Biochemist: A phenylalanine juts from a helix on the target, a hemerythrin-like domain-containing protein, and a 94-residue minibinder is modelled against that face.

Target: MANTNETQRHKHDRDEADTPSATGAIALLESDHRAVEKLFTIFEKTADEDLDAKHALVRRACEKLTVHAMIEEQILYPAAHDALSGGPQKDVDKAYVEHFLVKTLIEKFETLKPGMEAFDATFAVLMENVRHHIKEEETELFPELRSSGLDLVGLGLKLAERKAQLEARLPKDAGDRTWPMTRIFQ

Starting binder: MRRRAIVAILRFIFERLEERARRVRRRYRNDPGNPILQQLEDYLRRVRRFLRYMENTDPDDGDDPDDDDDDIIKEILSLLREAFKIIFELLREQ

Computed backbone of the complex, before any changes:
């Protein structure tokens, strides 16, 4: 009896740390950041002539970034804005600005084809802007949220639910000529 | 050329920012001396100057020491971010 309770407590704590969606809002969002960064690394290692792989990587990154930005704007940022004040509240505003740049670059891909010089250049600018955004969130906004008194576990559940809803709306096959950005935002 | 393509993308972002700035100018047309609006216009002028410089400089010389213009590109992005911060604040509903 006592071993069972202590074992479940230790497993629960360890499993919670290893399960991003179960460990709260920040862990979920950091997991998204790592997934996008992995796509960037794979793209940088992809041979220049492998246009199909480049196209698939960029499409996947844009889908993840679109869903990620939407759940932050719909759920995280409003809650953060209400809970923070003064200088820390301005860090939410910076995050919205960073999202506008990301969304503008994602929109550009609607008119680009792999193999165009503009395709790789646009993704290079996107990667730079996303890396800047991730750094700003993880070094400034997220620490402020941890100390804010927000219910980060509860927000994490809301973020995970909304993320699943948005992912269900993403195009399922290569025949869909609409990028996720135009579908999700409309 | 990688530089020319990147500069074209930065120009594309700038044009989207200019669209937002026109909305700000219309919303604040009765407050033309607003210092925040003037700061926005200063950022926009600086971005335009940097973009024109990059567009008019010939990068195809193999001996050009500035073939890697990462610092200028980051400066343009920084100015764009500052301008968008002002636009975001001035257009936010209270």
């Amino acid at each position: 009896m006592a071993n069972t309770n202590e074992t479940q407590r230790h497993k629960h704590d360890r499993d919670e740390a290893d399960t991003p969606s179960a460990t709260g809002a920040i862990a979920l969002l950091e997991s998204d950041h790592r997934a996008v960064e992995k796509l960037f690394t794979i793209f940088e290692k992809t041979a220049d002539e492998d246009l199909d792989a480049k196209h698939a990587l960029v499409r996947r990154a844009c889908e993840k970034l679109t869903v990620h930005a939407m759940i932050e704007e719909q759920i995280l940022y409003p809650a953060a804005h209400d809970a923070l004040s003064g200088g820390p509240q301005k860090d939410v505003d910076k995050a919205y600005v960073e999202h506008f740049l990301v969304k503008t670059l994602i929109e550009k891909f609607e008119t680009l084809k792999p193999g165009m010089e503009a395709f790789d250049a646009t993704f290079a600018v996107l990667m730079e802007n996303v890396r800047h955004h991730i750094k700003e969130e993880e070094t400034e906004l997220f620490p402020e949220l941890r100390s804010s008194g927000l219910d980060l576990v509860g927000l994490g559940l809301k973020l995970a639910e909304r993320k699943a809803q948005l992912e269900a709306r993403l195009p399922k096959d290569a025949g869909d000529r609409t990028w996720p950005m135009t579908r999700i935002f409309q | 050329m990688r530089r020319r393509a990147i500069v074209a993308i930065l120009r594309f972002i700038f044009e989207r920012l200019e669209e937002r700035a026109r909305r700000v100018r219309r919303r604040y047309r009765n407050d033309p001396g607003n210092p925040i609006l003037q700061q926005l216009e200063d950022y926009l002028r600086r971005v335009r100057r940097f973009l024109r410089y990059m567009e008019n400089t010939d990068p195809d010389d193999g001996d050009d020491p500035d073939d890697d213009d990462d610092d200028i590109i980051k400066e343009i992005l920084s100015l764009l971010r500052e301008a968008f911060k002002i636009i975001f604040e001035l257009l936010r509903e209270q």

How does it sit?

Structural biologist: The binder's first and third helices lie across a helical patch that includes that residue, Phe100. Every structure and binding outcome here is computed by prediction, with nothing measured. Each variant is compared with its parent, the best design so far.

Biochemist: I13V/F88E on the binder: keep or toss?

Structural biologist: Toss; predicted binding is far worse. In the parent, Ile13 rests on the target's Leu105, and Phe88 on its Asp93 and Tyr96. The variant has no reliable placement. Valine shortens a hydrophobic contact and glutamate brings negative charge near an aspartate, so either could be responsible.

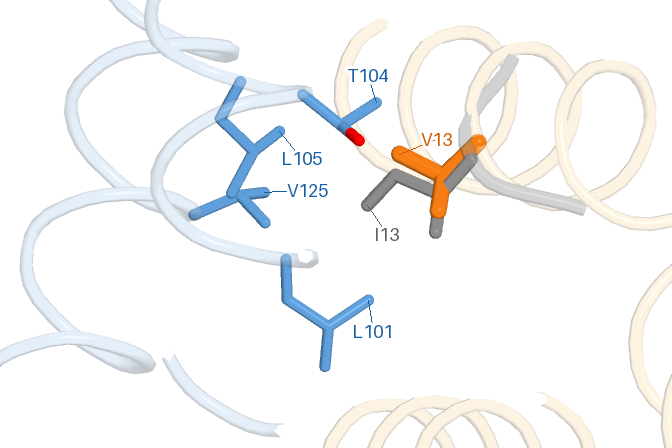
I13V near the target's Leu101, Thr104, Leu105 and Val125, with the old side chain gray, the new one orange and target residues blue. Throughout, dashed lines are the polar contacts of just the one model drawn; a bond that most other predictions lack is treated as absent in the text.

Biochemist: Is R20Y/R81M a stronger binder than the parent?

Structural biologist: No, it is predicted to be much weaker. The binder's Arg20 lies against the target's Phe100, while Arg81 touches the target's Leu101 and His132 and hydrogen-bonds to Asn129. Methionine cannot donate that bond, which may matter, but the variant's docking is too uncertain to separate the mutations.

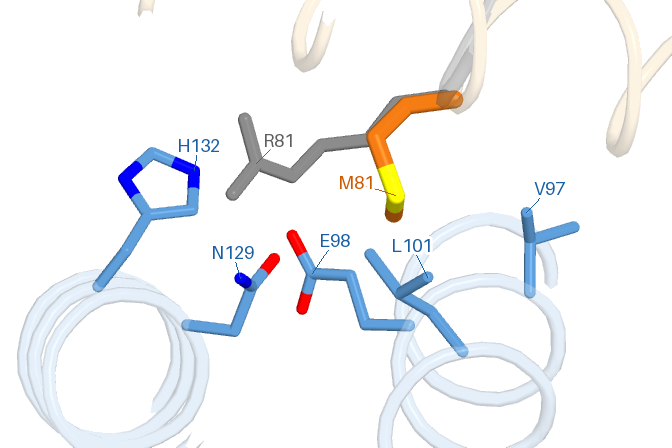
R81M beside the target's Leu101, Asn129 and His132.

Biochemist: How does R16E/R81W alter recognition of the target?

Structural biologist: Predicted recognition worsens sharply, and no dependable pose emerges. Arg16 only grazes the target's Thr104 and Glu107, but a glutamate there might repel Glu107. Tryptophan also puts a rigid ring where the flexible Arg81 reaches Asn129.

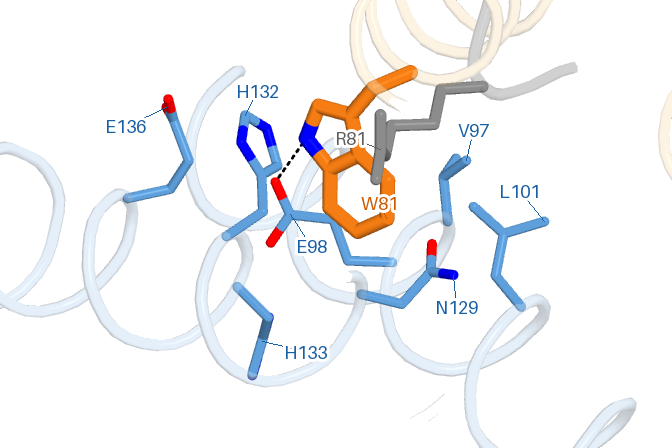
R81W among the target's Leu101, Asn129, His132 and Glu136.

Biochemist: Does I13F/R92F bind more tightly or more loosely than the parent?

Structural biologist: Far more loosely, by prediction, with no settled position on the target. Phenylalanine may crowd the spot where Ile13 meets the target's Leu105. At binder position 92, in the terminal loop, it can make neither arginine's hydrogen bond to the target's His81 nor its salt bridge with Asp93.

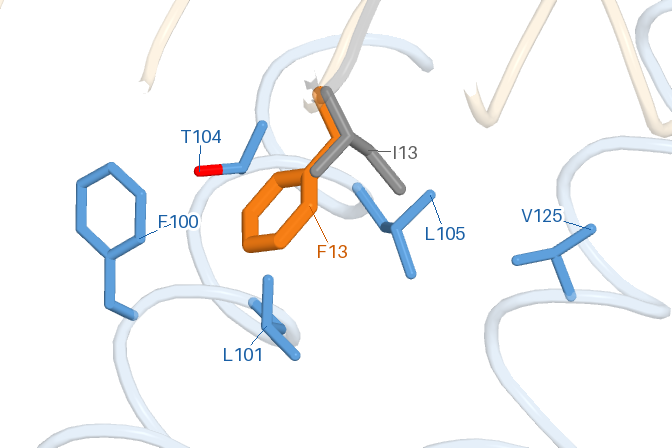
I13F laid onto the parent's pose, near the target's Leu101, Leu105 and Val125.

Biochemist: Keep or toss L10I/R92L?

Structural biologist: Toss; modelled binding drops steeply. Leu10 just brushes the target's Val125, and Arg92 has those polar links to His81 and Asp93. Neither replacement holds a steady contact. The lost links are an obvious suspect, but this pair cannot establish the cause.

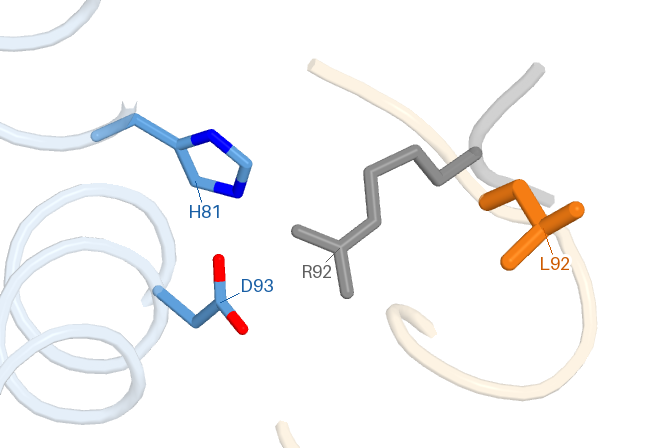
R92L with the target's His81 and Asp93.

Biochemist: Is R16Y/R81N stronger than the parent?

Structural biologist: No, far weaker in the prediction, and it cannot be placed with confidence. Asparagine is polar but probably too short to span the target's Leu101, Asn129 and His132 as Arg81 does. Tyrosine also adds a ring where Arg16 skims the target's Thr104.

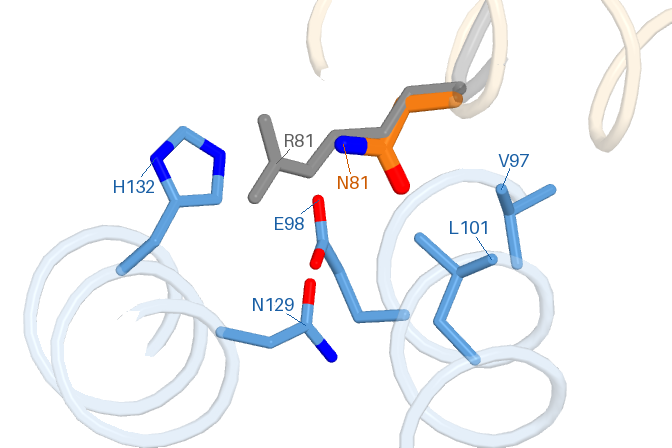
R81N laid onto the parent's pose, by the target's Leu101, Asn129 and His132.

Biochemist: What does I9H/R81I do to recognition?

Structural biologist: Computed recognition is much poorer, again without a trustworthy pose. Ile9 nestles against the target's Lys108, Thr122 and Val125, where a polar ring may fit badly. Isoleucine at 81 has no side-chain donor for the target's Asn129.

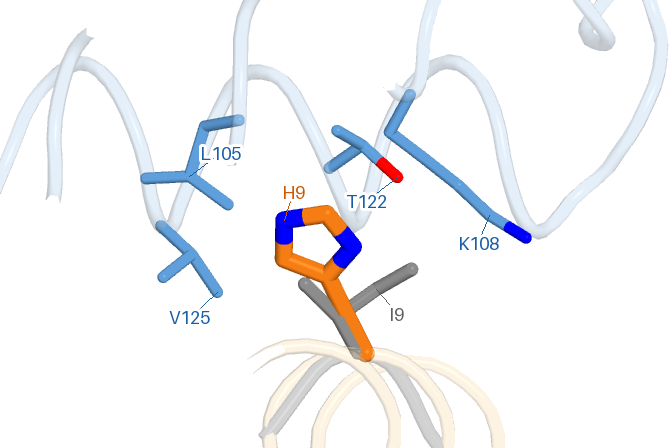
I9H laid onto the parent's pose, among the target's Leu105, Lys108, Thr122 and Val125.

Biochemist: Does F84W/F88M bind more tightly or more loosely?

Structural biologist: More loosely, the prediction says. Phe84 covers the target's Val97, Phe100 and Leu101, whereas tryptophan misses Leu101. Met88 touches Val97 instead of Asp93 and Tyr96, and the binder's Arg20 comes away from Phe100. The larger ring at 84 may be displacing its neighbours.

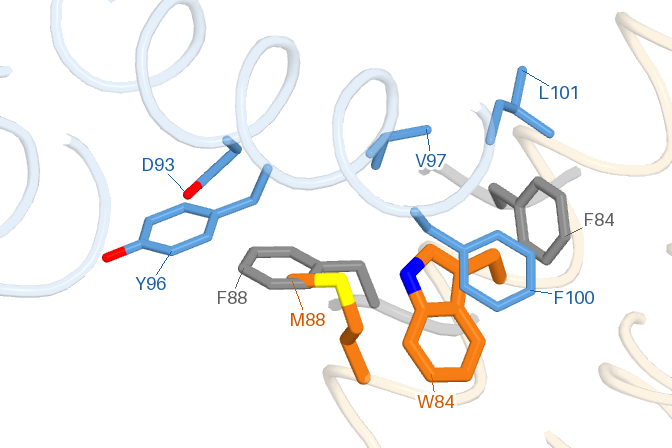
F84W and F88M against the target's Asp93, Tyr96, Val97, Phe100 and Leu101.

Biochemist: F12L/R20F: keep or toss?

Structural biologist: Either; predicted binding is about the same, so the parent stays. Leu12 retains phenylalanine's contact with the target's Lys108 but gives up Thr104. Phe20 leans on the target's Phe100 just as arginine does, which suggests that contact needs no positive charge.

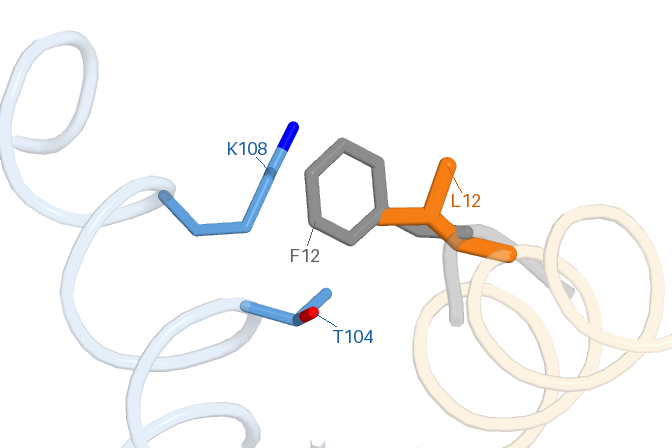
F12L next to the target's Thr104 and Lys108.

Biochemist: Is K74R/F88M a stronger binder?

Structural biologist: No, it is predicted to be equivalent, and is not carried forward. Arg74 loses lysine's contact with the target's Glu128, while Met88 keeps Asp93 and Tyr96. Elsewhere, the binder's Arg16 gains a salt bridge with Glu107 and Phe84 leaves Leu101. Since methionine is tolerated here, Trp84 is the likelier cause of the F84W/F88M decline.

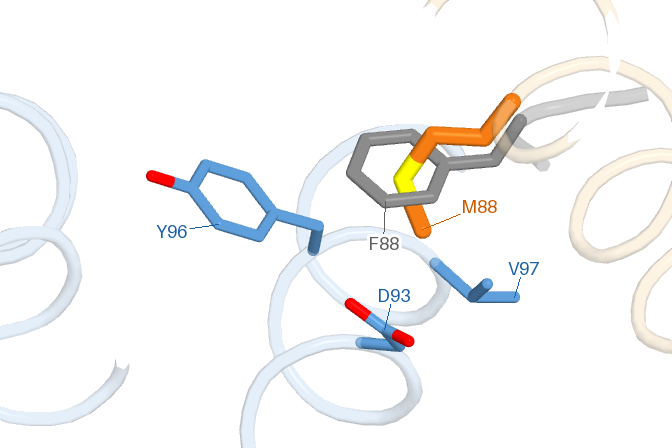
F88M alongside the target's Asp93, Tyr96 and Val97.

Biochemist: How does E89Q/R92Q change recognition?

Structural biologist: Modelled recognition is essentially unchanged, and the parent stands. Binder position 89 has no steady contact either way. Gln92 drops the links to the target's His81 and Asp93, while the binder's Arg16 again pairs with Glu107. Those links appear dispensable, so their loss alone hardly explains the earlier variants at 92.

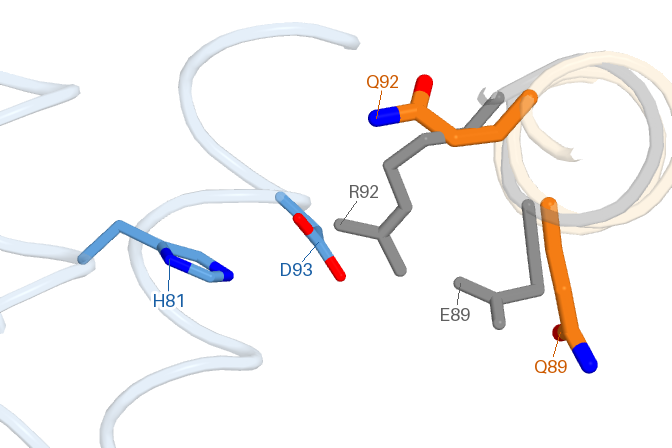
R92Q and E89Q with the target's His81 and Asp93.

Biochemist: Does R92N/Q94L bind more tightly or more loosely?

Structural biologist: Much more tightly, by prediction, and it becomes the parent. Asn92 gives up arginine's contacts, and the binder's Phe84 slips off Val97. But where the binder's Gln94 has no steady partner, leucine settles against the target's Asp93 and Tyr96. A hydrophobic anchor at the chain's end plausibly helps, though neither mutation is tested alone.

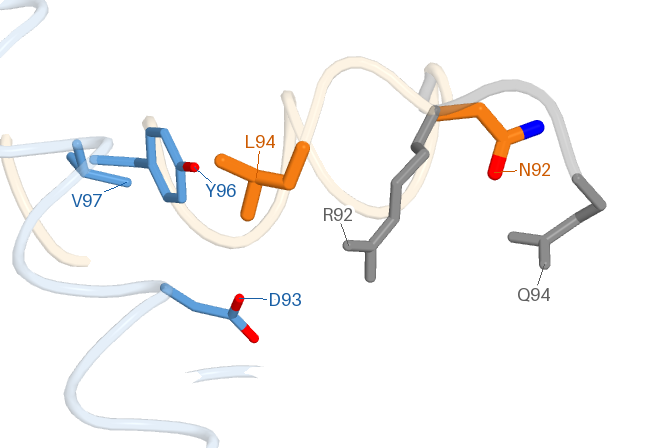
Q94L and R92N near the target's Asp93, Tyr96 and Val97, with the old binder laid onto the new pose.

Biochemist: Keep or toss Y53K/L80V?

Structural biologist: Keep; predicted binding improves, making this the new parent. Position 53, on the binder's second helix, has no steady target contact before or after. Leu80 has none either, and valine only brushes the target's Leu101. Elsewhere, the binder's Leu10 gains the target's Val125, Ile73 gains Ala124 and Val125, and Phe88 loses Val97. The effect looks indirect, perhaps a reseating of the helices.

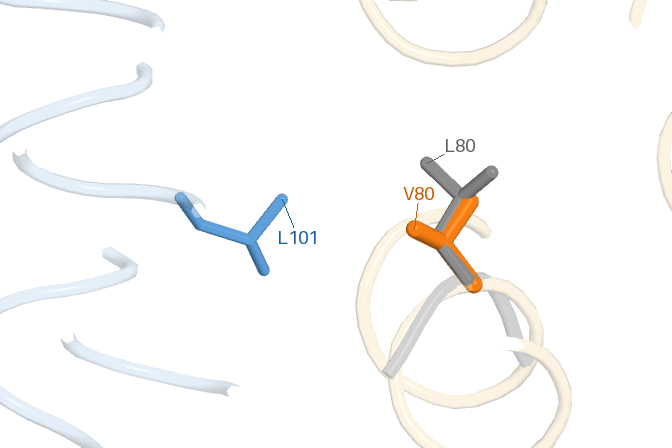
L80V near the target's Leu101.

Biochemist: Is I73Y/K85Q stronger than this parent?

Structural biologist: No, it is predicted to be weaker. Ile73 sits on the target's Ala124, Val125 and Glu128. Tyrosine keeps the latter two and hydrogen-bonds to Ala124's backbone, while Gln85 touches the target's Lys94 as lysine does. The binder's Arg2 and Val80 gain contacts, but Leu10 leaves Val125 and Met1 loses its backbone hydrogen bond to Glu117. The bulky ring may be nudging the first helix aside.

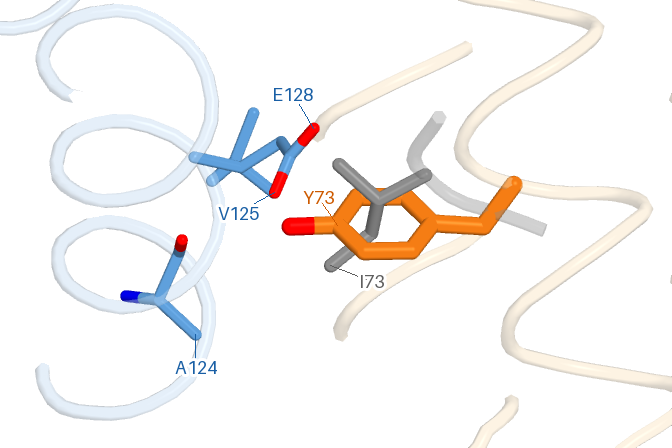
I73Y against the target's Ala124, Val125 and Glu128.

Biochemist: How does M1N/F88H affect recognition?

Structural biologist: Predicted recognition hardly changes, so the parent is retained. Asn1 preserves the hydrogen bond to the target's Glu117, understandably, since it comes from the binder's backbone. His88 stays on the target's Asp93 but loses Tyr96, further evidence that 88 has some latitude.

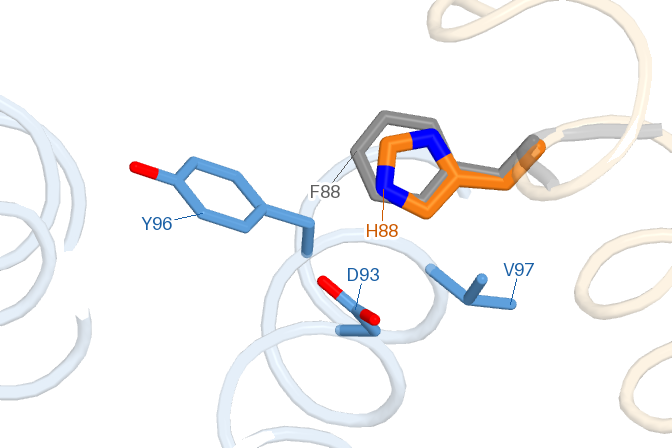
F88H beside the target's Asp93, Tyr96 and Val97.

Biochemist: Does I13N/K74R bind more tightly or more loosely?

Structural biologist: Far more loosely in the prediction, with no credible docking. In the parent, Ile13 meets the target's Leu105 and Lys74 its Glu128. K74R is tolerated in an earlier background, so suspicion falls on asparagine, a polar amide facing a hydrophobic surface.

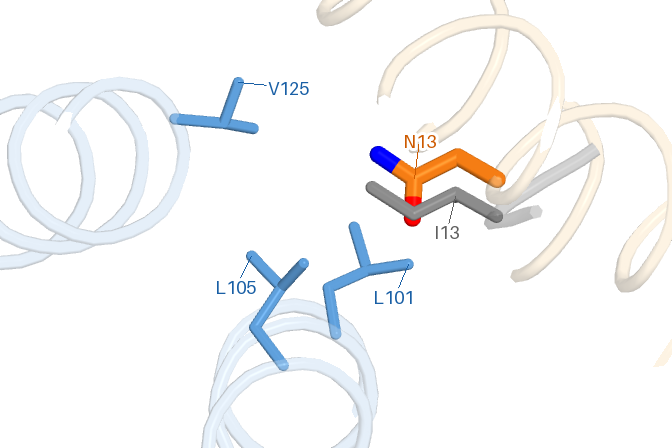
I13N among the target's Leu101, Leu105 and Val125.

Biochemist: R2K/R81H: keep or toss?

Structural biologist: Toss; computed binding is much worse. Lys2 rests on the target's Glu117, which arginine only grazes. His81 of the binder keeps the Asn129 hydrogen bond and the His132 contact, and adds Leu101. The binder's Phe88 regains Val97, but Met1 loses its bond to Glu117 and Ile73 leaves Ala124 and Val125. These shifts don't clearly explain so large a drop, but an Asn129 bond is evidently no guarantee.

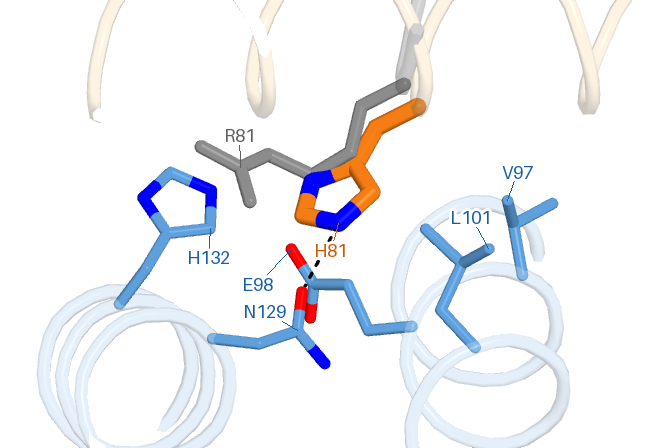
R81H beside the target's Leu101, Asn129 and His132.

Biochemist: Which design comes out best overall?

Structural biologist: The one carrying Y53K/L80V/R92N/Q94L, predicted to bind far better than the start and with a confidently modelled interface.

Final binder: MRRRAIVAILRFIFERLEERARRVRRRYRNDPGNPILQQLEDYLRRVRRFLRKMENTDPDDGDDPDDDDDDIIKEILSLVREAFKIIFELLNEL

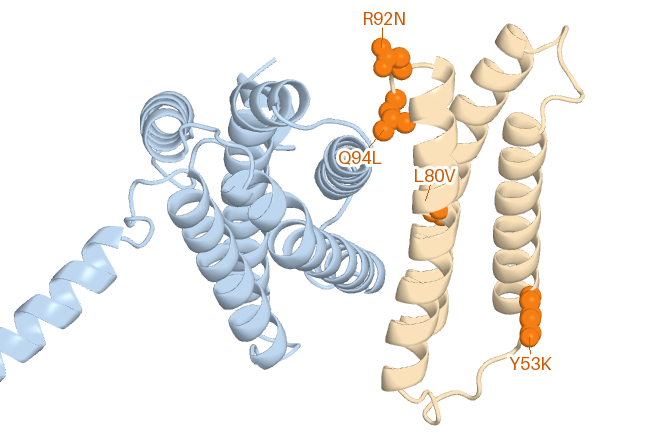
The final complex, with the target pale blue, the binder pale orange and the side chains that differ from the start as orange spheres.

Biochemist: So what does this target want from a binder?

Structural biologist: The predictions favor broad hydrophobic coverage. On the binder's first helix, aliphatic Ile6, Ile9, Leu10 and Ile13 cover the target's Ala121, Thr122, Val125 and Leu105. On the third, compact Ile73 meets Ala124 and Val125, and Phe84 spans Val97, Phe100 and Leu101. The terminal Leu94 also reaches Val97 and Phe100 in the final model, with a neutral polar residue at 92.

The polar feature to preserve is the binder's long Arg81, which hydrogen-bonds to the target's Asn129 and lies against His132. Every variant replacing it or Ile13 is predicted to bind far worse, though each carries a second mutation. Binder positions 1, 12, 20, 74 and 88 accept at least some substitutions.

With the same caution about paired mutations, the predictions argue against polar residues at 9 or 13, bulkier rings at 73 or 84, hydrophobic residues at 92, and glutamate at 16 or 88, close to the target's own acidic side chains.